# Designing a nanobody against an HNH endonuclease signature motif containing protein

Target, an HNH endonuclease signature motif containing protein: MSNRYIPAEIRRNLRQEARFGCVLCGSPIIEYHHIVPFHEIKKHIEEKMVVVCPEHHHRADCGEVPREVLYRAKKSPYNLKNEVISKDFFLRDYDHLKIKAGSNTFIRTPELIVVDGEPLLEIHKDEGIAKIDAKFYNRHNKLLAEIINNEWFAYRSSEFWDVQYSPGHLKINRSAGNILMDFKFHDDIVNLTARMYFNGHIIDLQPNQTVLGNNTISNSVIADCEAGIVLNYGHKK

Starting nanobody, numbered sequentially along the chain: QVQLVESGGALVQPGGSLRLSCAASGFTLRDYYIRWYRQAPGKEREWVAGMKGRIGYTSYEDSVKGRFTISRDDARNTVYLQMNSLKPEDTAVYYCNVGSSTGYWGQGTQVTVSS

Here is the predicted structure of the unmutated complex.
């Protein structure tokens, strides 16, 4: 009996070569397709595998997509020509949503974290439904990724090491072991882990500790405020 | 130094058009939320239009939808508000803003729609 579980390193390599989306249409909701069926060779050979969305995976399994087309798309994937990778997601009722940003919890607080007048993490109510906005900067105030009204955007020019999306979970790595953001949402709970910057100040949102510039703020519950954490440092020299 | 400078305000007749400009210096405009606000005499400042993020997601206040268009020229680090089919109720000082209410504001440019 062959092991059909695909090793994580192979899956990551395949995502990277595909530029984090279906090689045919760019969708970040992806599956790993064996161009030569696994039952024929009984091992995972990266050169014979490709990243596709569920729709194209089904069409390939049905024989509609020739192997040569898949190999060509593997070498020149759809996202090679596109600046942005994005997908919408859905949150639930605004009034009951709990947002754990690092080690602090925010409830019905529209501006969760504001630094030097820039709202880095926000939420608003749209017909009862929660809509989140978030911005992720590097040390030089370059916007690497963002969320706008429950749609995330990862920019190709940010040269991410890895971008992984599945329903309820977005994870973006800047480099091996360096997580820019890990965004999970399920029911009435959002968990955000992130390590980023704004105006040169670290914004480190971790489950057990939150560091904002020179301040450590952890284990707080902030409810029914207009703004949660507001810090004014000015641009770091 | 961070600076926003609005221009293009003028006196126009109803049904006319204007294009406002907001030139930014000291930062890269496309990496921020950019908003146009307006304030008529005796009224509170109200949001008119916005452009979010590098992707340039646009949104508009209901009364200006279809008449006003926000756009951005990244090479000139400038945002524009194209205002068509102007009405007397559009008379206001128009401001551009980056960030939240505590962010950066220009000094404004006067738009007057009058016969």
């Amino acid at each position: 009996m062959s092991n059909r579980y695909i090793p994580a390193e192979i899956r990551r390599n395949l995502r990277q070569e595909a530029r984090f989306g279906c090689v045919l249409c760019g969708s970040p909701i992806i599956e790993y397709h064996h161009i030569v069926p696994f039952h024929e060779i009984k091992k995972h050979i990266e050169e014979k595998m490709v990243v596709v969305c569920p729709e194209h995976h089904h069409r390939a399994d049905c024989g509609e997509v020739p192997r040569e087309v898949l190999y060509r798309a593997k070498k020149s994937p759809y996202n090679l020509k596109n600046e942005v990778i994005s997908k919408d997601f859905f949150l639930r009722d605004y009034d009951h949503l709990k947002i754990k940003a690092g080690s602090n919890t925010f409830i019905r607080t529209p501006e969760l974290i504001v630094v030097d007048g820039e709202p880095l993490l926000e939420i608003h109510k749209d017909e009862g439904i929660a809509k989140i906005d978030a911005k992720f900067y590097n040390r030089h105030n370059k916007l690497l990724a963002e969320i706008i009204n429950n749609e995330w955007f990862a920019y190709r020019s940010s040269e991410f090491w890895d971008v992984q999306y599945s329903p309820g979970h977005l994870k973006i790595n800047r480099s091996a072991g360096n997580i820019l953001m890990d965004f999970k949402f399920h029911d009435d709970i959002v968990n955000l882990t992130a390590r980023m910057y704004f105006n040169g100040h670290i914004i480190d949102l971790q489950p057990n500790q939150t560091v904002l510039g020179n301040n450590t703020i952890s284990n707080s519950v902030i409810a029914d405020c207009e703004a949660g954490i507001v810090l004014n440092y000015g641009h770091k020299k | 130094q961070v600076q926003l400078v609005e221009s293009g305000g003028a006196l126009v007749q109803p049904g006319g058009s204007l294009r406002l400009s907001c030139a930014a210096s000291g930062f890269t405009l496309r990496d921020y939320y950019i908003r146009w606000y307006r304030q008529a005499p005796g009224k509170e400042r109200e949001w008119v239009a916005g452009m979010k993020g590098r992707i340039g997601y646009t949104s508009y206040e209901d009364s200006v939808k279809g008449r006003f268009t926000i756009s951005r020229d990244d090479a000139r680090n400038t945002v524009y508000l194209q205002m068509n089919s102007l009405k007397p109720e559009d008379t206001a000082v128009y401001y551009c803003n980056v960030g939240s209410s505590t962010g950066y504001w220009g000094q404004g440019t006067q738009v007057t729609v009058s016969s």

All structures and binding effects described here are predicted by computation rather than measured in a laboratory.

1. What does p.Tyr32Thr + p.Lys52Trp, in CDR1 and CDR2, do to the starting nanobody? The pair is computed to be unfavorable, so the starting design remains the parent. In that parent, Tyr32 rests against the target's Glu118 and Phe198 and hydrogen bonds to its Asn141, while Lys52 forms a salt bridge with target Asp133. The mutant cannot be placed reliably, and losing either the ring or the charge could be responsible.

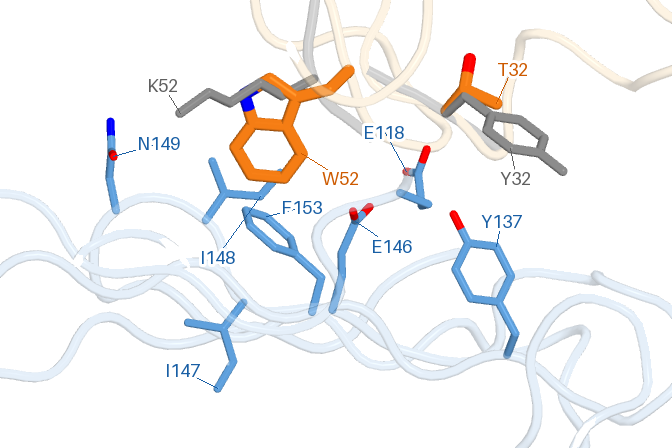
The p.Tyr32Thr + p.Lys52Trp mutant laid onto the parent's pose, with old side chains gray, new ones orange and target residues, including Glu118, Tyr137 and Ile148, blue. Dashes in these pictures mark polar contacts in a single prediction; only those that persist from model to model count as bonds in the text.

2. How does p.Tyr33Lys + p.Ser100Ala, in CDR1 and CDR3, fare? It is computed to be strongly favorable and becomes the parent. The binder's Tyr33 only grazed a largely acidic patch, whereas Lys33 forms a salt bridge there with target Glu122. Ala100 keeps serine's backbone-to-backbone hydrogen bond with target Gly117 and trades the hydroxyl's bond for nonpolar contact with target Val114. The pose also shifts, and this mutant alone cannot divide the credit.

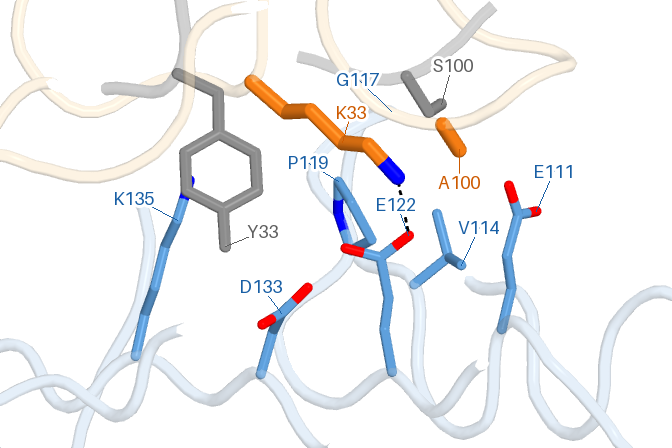
The p.Tyr33Lys + p.Ser100Ala replacements with target Val114, Gly117 and Glu122.

3. What follows from p.Arg54Lys + p.Gly103Asp, in CDR2 and CDR3? The computed effect is strongly unfavorable. The parent's Arg54 lies against target Leu143 and Tyr155, and its Gly103 hardly reaches target Gly117. No dependable pose emerges for the mutant, so contacts cannot show which replacement does the harm.

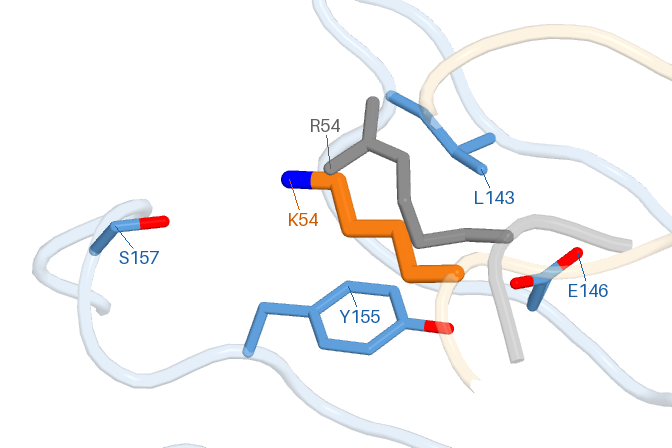
The p.Arg54Lys replacement with target Leu143, Glu146 and Tyr155.

4. What about p.Lys52Leu + p.Gly99Gln, in the same two loops? This mutant is computed to be strongly unfavorable. Its placement is uncertain, but leucine cannot reproduce lysine's salt bridge to target Asp133 or its hydrogen bond to target Asn149. Glutamine also adds bulk where glycine skimmed the target's Gly117, Glu118 and Pro119. Either change might matter.

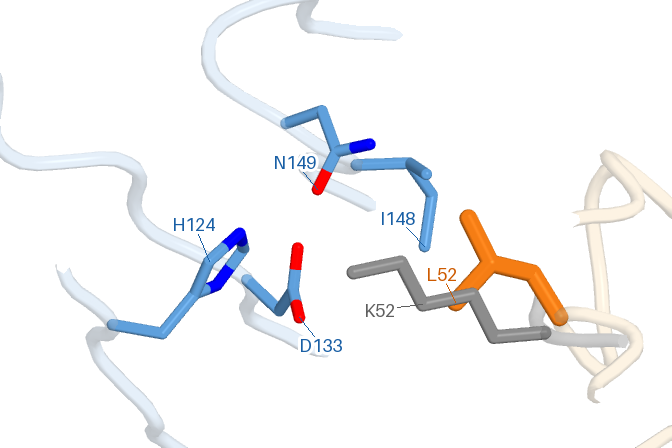
The p.Lys52Leu replacement laid onto the parent's pose, near target Asp133, Ile148 and Asn149.

5. How do the hydrophobic replacements p.Arg54Val + p.Gly99Phe compare with the parent? Together they are computed to be strongly unfavorable, and they yield no trustworthy pose. Valine may cover target Leu143 and Tyr155 less well than arginine's long stem, or the phenyl ring may not fit where glycine sat.

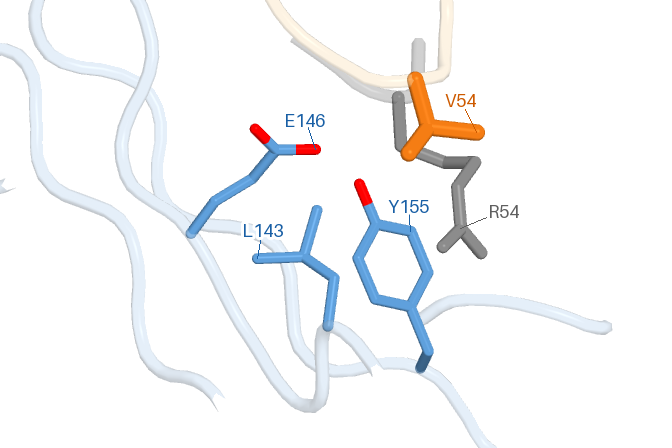
The p.Arg54Val replacement beside target Leu143, Glu146 and Tyr155.

6. What does p.Lys33His do by itself in CDR1? It is computed to be strongly unfavorable, so lysine stays. Histidine leans on target Lys135, and the salt bridge to target Glu122 disappears. A shorter, mostly neutral side chain seems a poor partner for that carboxylate.

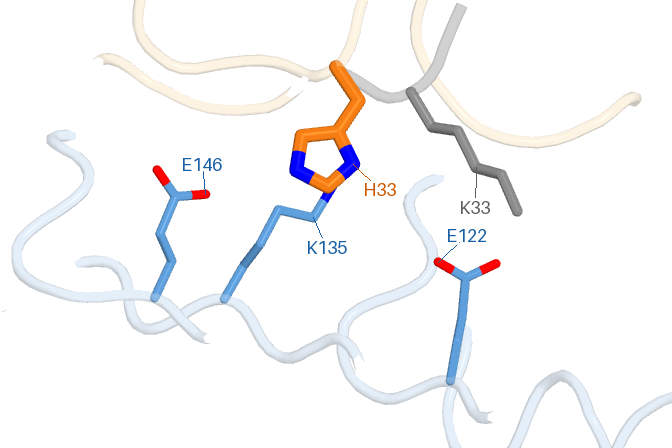
The p.Lys33His replacement with target Glu122, Lys135 and Glu146.

7. Where does p.Arg54Lys + p.Gly103Leu lead? The result is computed to be strongly unfavorable, with no reliable model of the contacts. Both an acidic and a hydrophobic residue at binder position 103 have now fared poorly, which might reflect a need for glycine. Each came with Lys54, however, so the cause remains open.

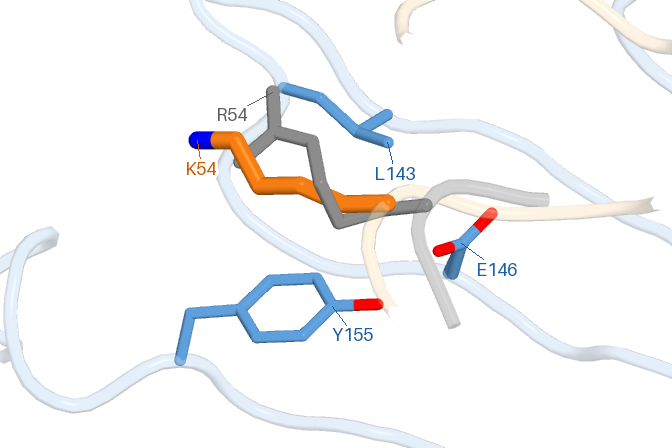
The p.Arg54Lys replacement near target Leu143, Glu146 and Tyr155.

8. What is the effect of p.Val98Gln in CDR3? This replacement is computed to be strongly unfavorable. The parent's valine scarcely meets target Gly117, and the mutant has no clear pose, so contacts do not explain the loss. Valine may instead support the shape of the loop.

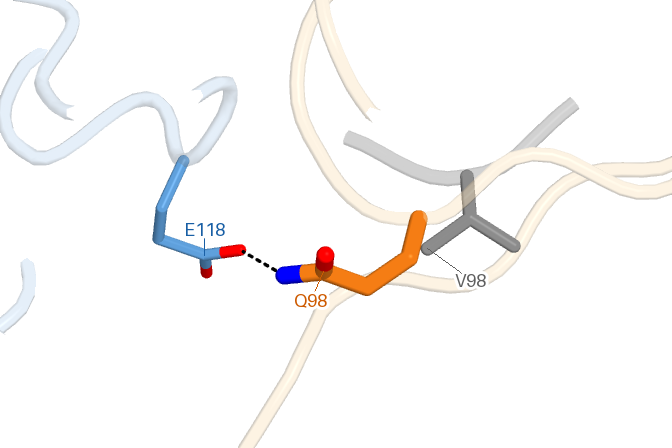
The p.Val98Gln replacement with target Glu118.

9. How does CDR1 respond to p.Tyr32Arg? The change is computed to be favorable, and this mutant becomes the parent. Arginine preserves tyrosine's packing against target Glu118 and Phe198 and adds a hydrogen bond to target Tyr137. The binder's neighboring Lys33 also settles against target Glu122. A long, positive side chain plausibly suits this mix of acidic and aromatic surfaces.

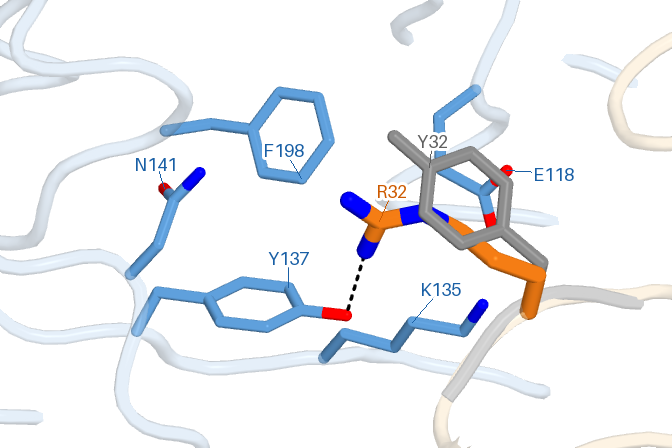
The p.Tyr32Arg replacement among target Glu118, Tyr137 and Phe198.

10. What happens with p.Lys33Arg + p.Gly53His, in CDR1 and CDR2? The combination is computed to be strongly unfavorable. Arg33 forms salt bridges with target Glu111 as well as Glu122, and His53 hydrogen bonds to target Glu146, which glycine only brushed. However, the binder's Asp31 loses its packing against target Tyr137 and Leu143, and its Arg32 leaves target Phe198. The new polar contacts may come at the expense of CDR1's fit.

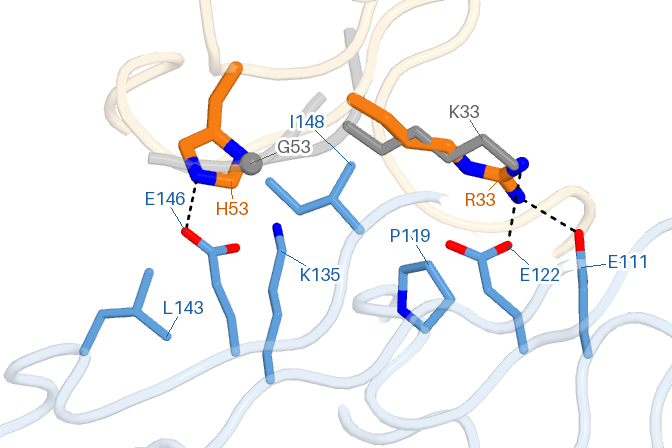
The p.Lys33Arg + p.Gly53His replacements with target Glu111, Glu122 and Glu146.

11. What comes of p.Arg54Leu + p.Ser101Arg, in CDR2 and CDR3? The pair is computed to be about neutral, and the parent is kept. Like arginine, Leu54 touches target Leu143 and Tyr155 and bonds through its backbone to target Glu146. Arg101 retains serine's backbone bond to target Glu111 and adds a salt bridge to target Glu226, without a net predicted gain for the pair.

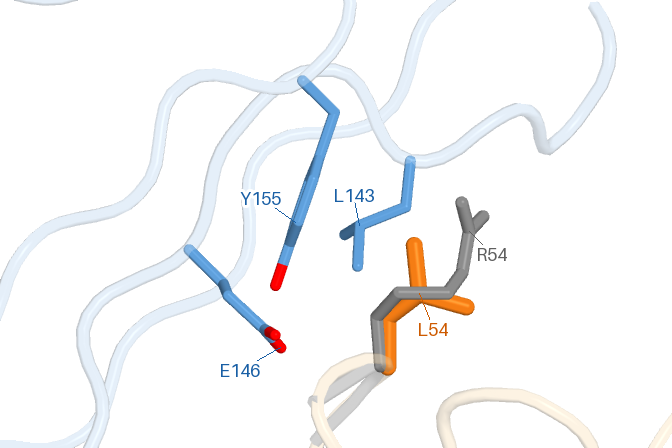
The p.Arg54Leu replacement with target Leu143, Glu146 and Tyr155.

12. What if p.Ala100Ser restores the original CDR3 residue? The computed outcome is essentially unchanged, and alanine stays. Both residues contact target Val114 and make the same backbone hydrogen bond with target Gly117. This suggests that the binder's Lys33 supplied most of the gain in the second mutant.

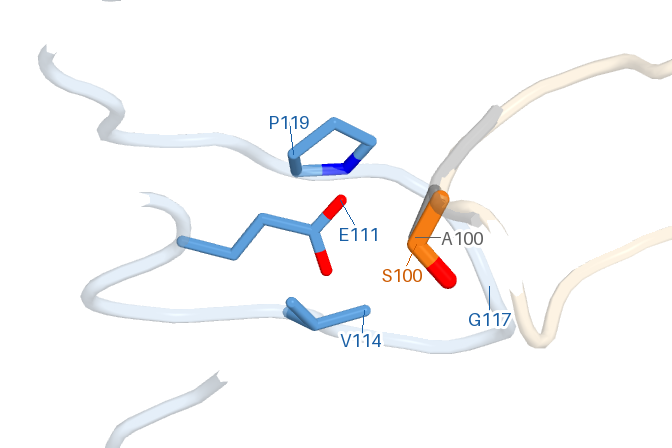
The p.Ala100Ser replacement beside target Val114 and Gly117.

13. How does p.Arg54Leu fare alone? It is computed to be roughly neutral and is not carried forward. Packing against target Leu143 and Tyr155 persists, as does the backbone bond to target Glu146. This CDR2 position therefore appears to rely on arginine's hydrocarbon stem and backbone more than on its charge.

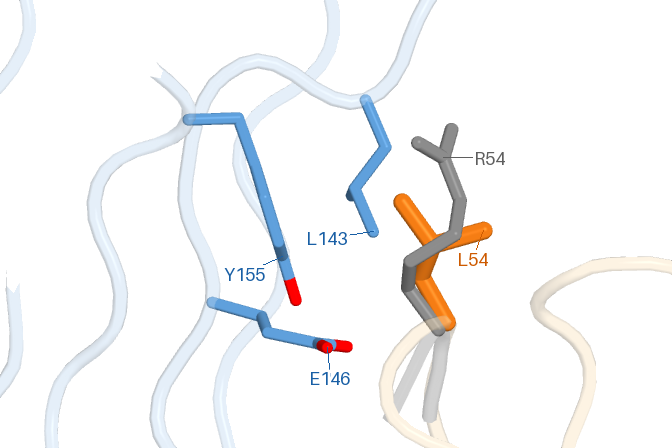
The lone p.Arg54Leu replacement near target Leu143, Glu146 and Tyr155.

14. What does p.Lys33His + p.Ala100Phe bring? Its computed effect is strongly unfavorable. His33 makes a hydrogen bond to target Glu122 in place of lysine's salt bridge, while Phe100 meets target Glu111 and gives up alanine's contacts with target Val114 and Gly117. The binder's Arg35 gains a salt bridge to that same Glu122, apparently too little to compensate.

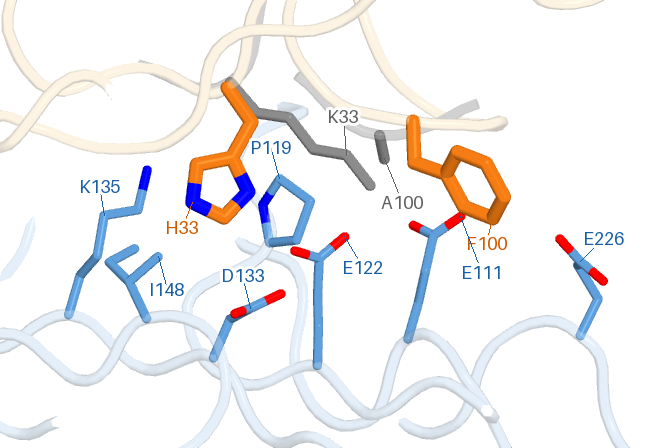
The p.Lys33His + p.Ala100Phe replacements with target Glu111, Glu122 and Asp133.

15. How does CDR3 take p.Gly99Asp? The replacement is computed to be strongly unfavorable, and the parent stands. Aspartate presses on target Gly117, Glu118 and Pro119, which glycine only skimmed, and the binder's Asp31, Lys33 and Ile55 each lose a contact. Repulsion from target Glu118 probably contributes. Since mutants carrying uncharged glutamine or phenylalanine here also fared poorly, lack of room may be the shared problem.

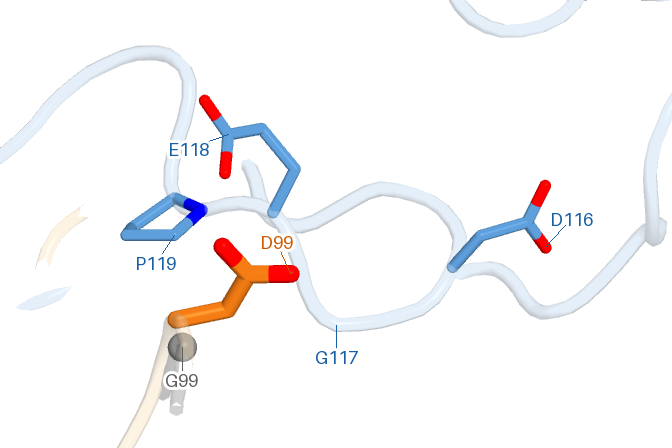
The p.Gly99Asp replacement with target Gly117, Glu118 and Pro119.

The best design overall carries p.Tyr32Arg + p.Tyr33Lys + p.Ser100Ala. It is computed to be far more favorable than the start, and its interface is predicted with confidence.

Its sequence is: QVQLVESGGALVQPGGSLRLSCAASGFTLRDRKIRWYRQAPGKEREWVAGMKGRIGYTSYEDSVKGRFTISRDDARNTVYLQMNSLKPEDTAVYYCNVGASTGYWGQGTQVTVSS

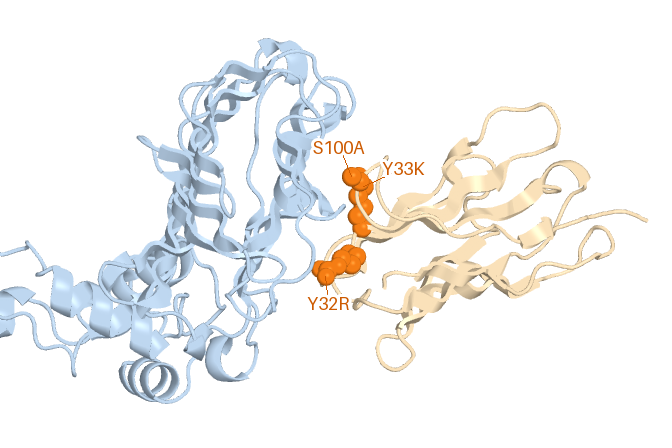
The whole final complex, with the target pale blue, the binder pale orange and the side chains that differ from the start as orange spheres.

Against this target, the predictions favor long, positive side chains facing the acidic residues of its strands. The binder's Lys33 pairs with target Glu122, and its Lys52 pairs with target Asp133, although position 52 was never changed alone. Arginine at binder position 32 packs against target Glu118 and Phe198 while hydrogen bonding to target Tyr137.

Packing and backbone bonds carry much of the rest. The binder's Asp31 bonds through its backbone to target Lys135, and its Ile55 and Tyr57 cover target Ile148. Binder position 54 accepts arginine or leucine against target Leu143 and Tyr155, and position 100 accepts a small alanine or serine beside target Val114 and Gly117.

In the binder, the predictions argue against histidine at 33, glutamine at 98 and aspartate at 99, where glycine looks safest. Keeping glycine at 53 and 103 and avoiding bulk at 100 also seems prudent, though that evidence comes only from paired replacements. An added salt bridge is no guarantee of better predicted binding, especially when existing packing is lost.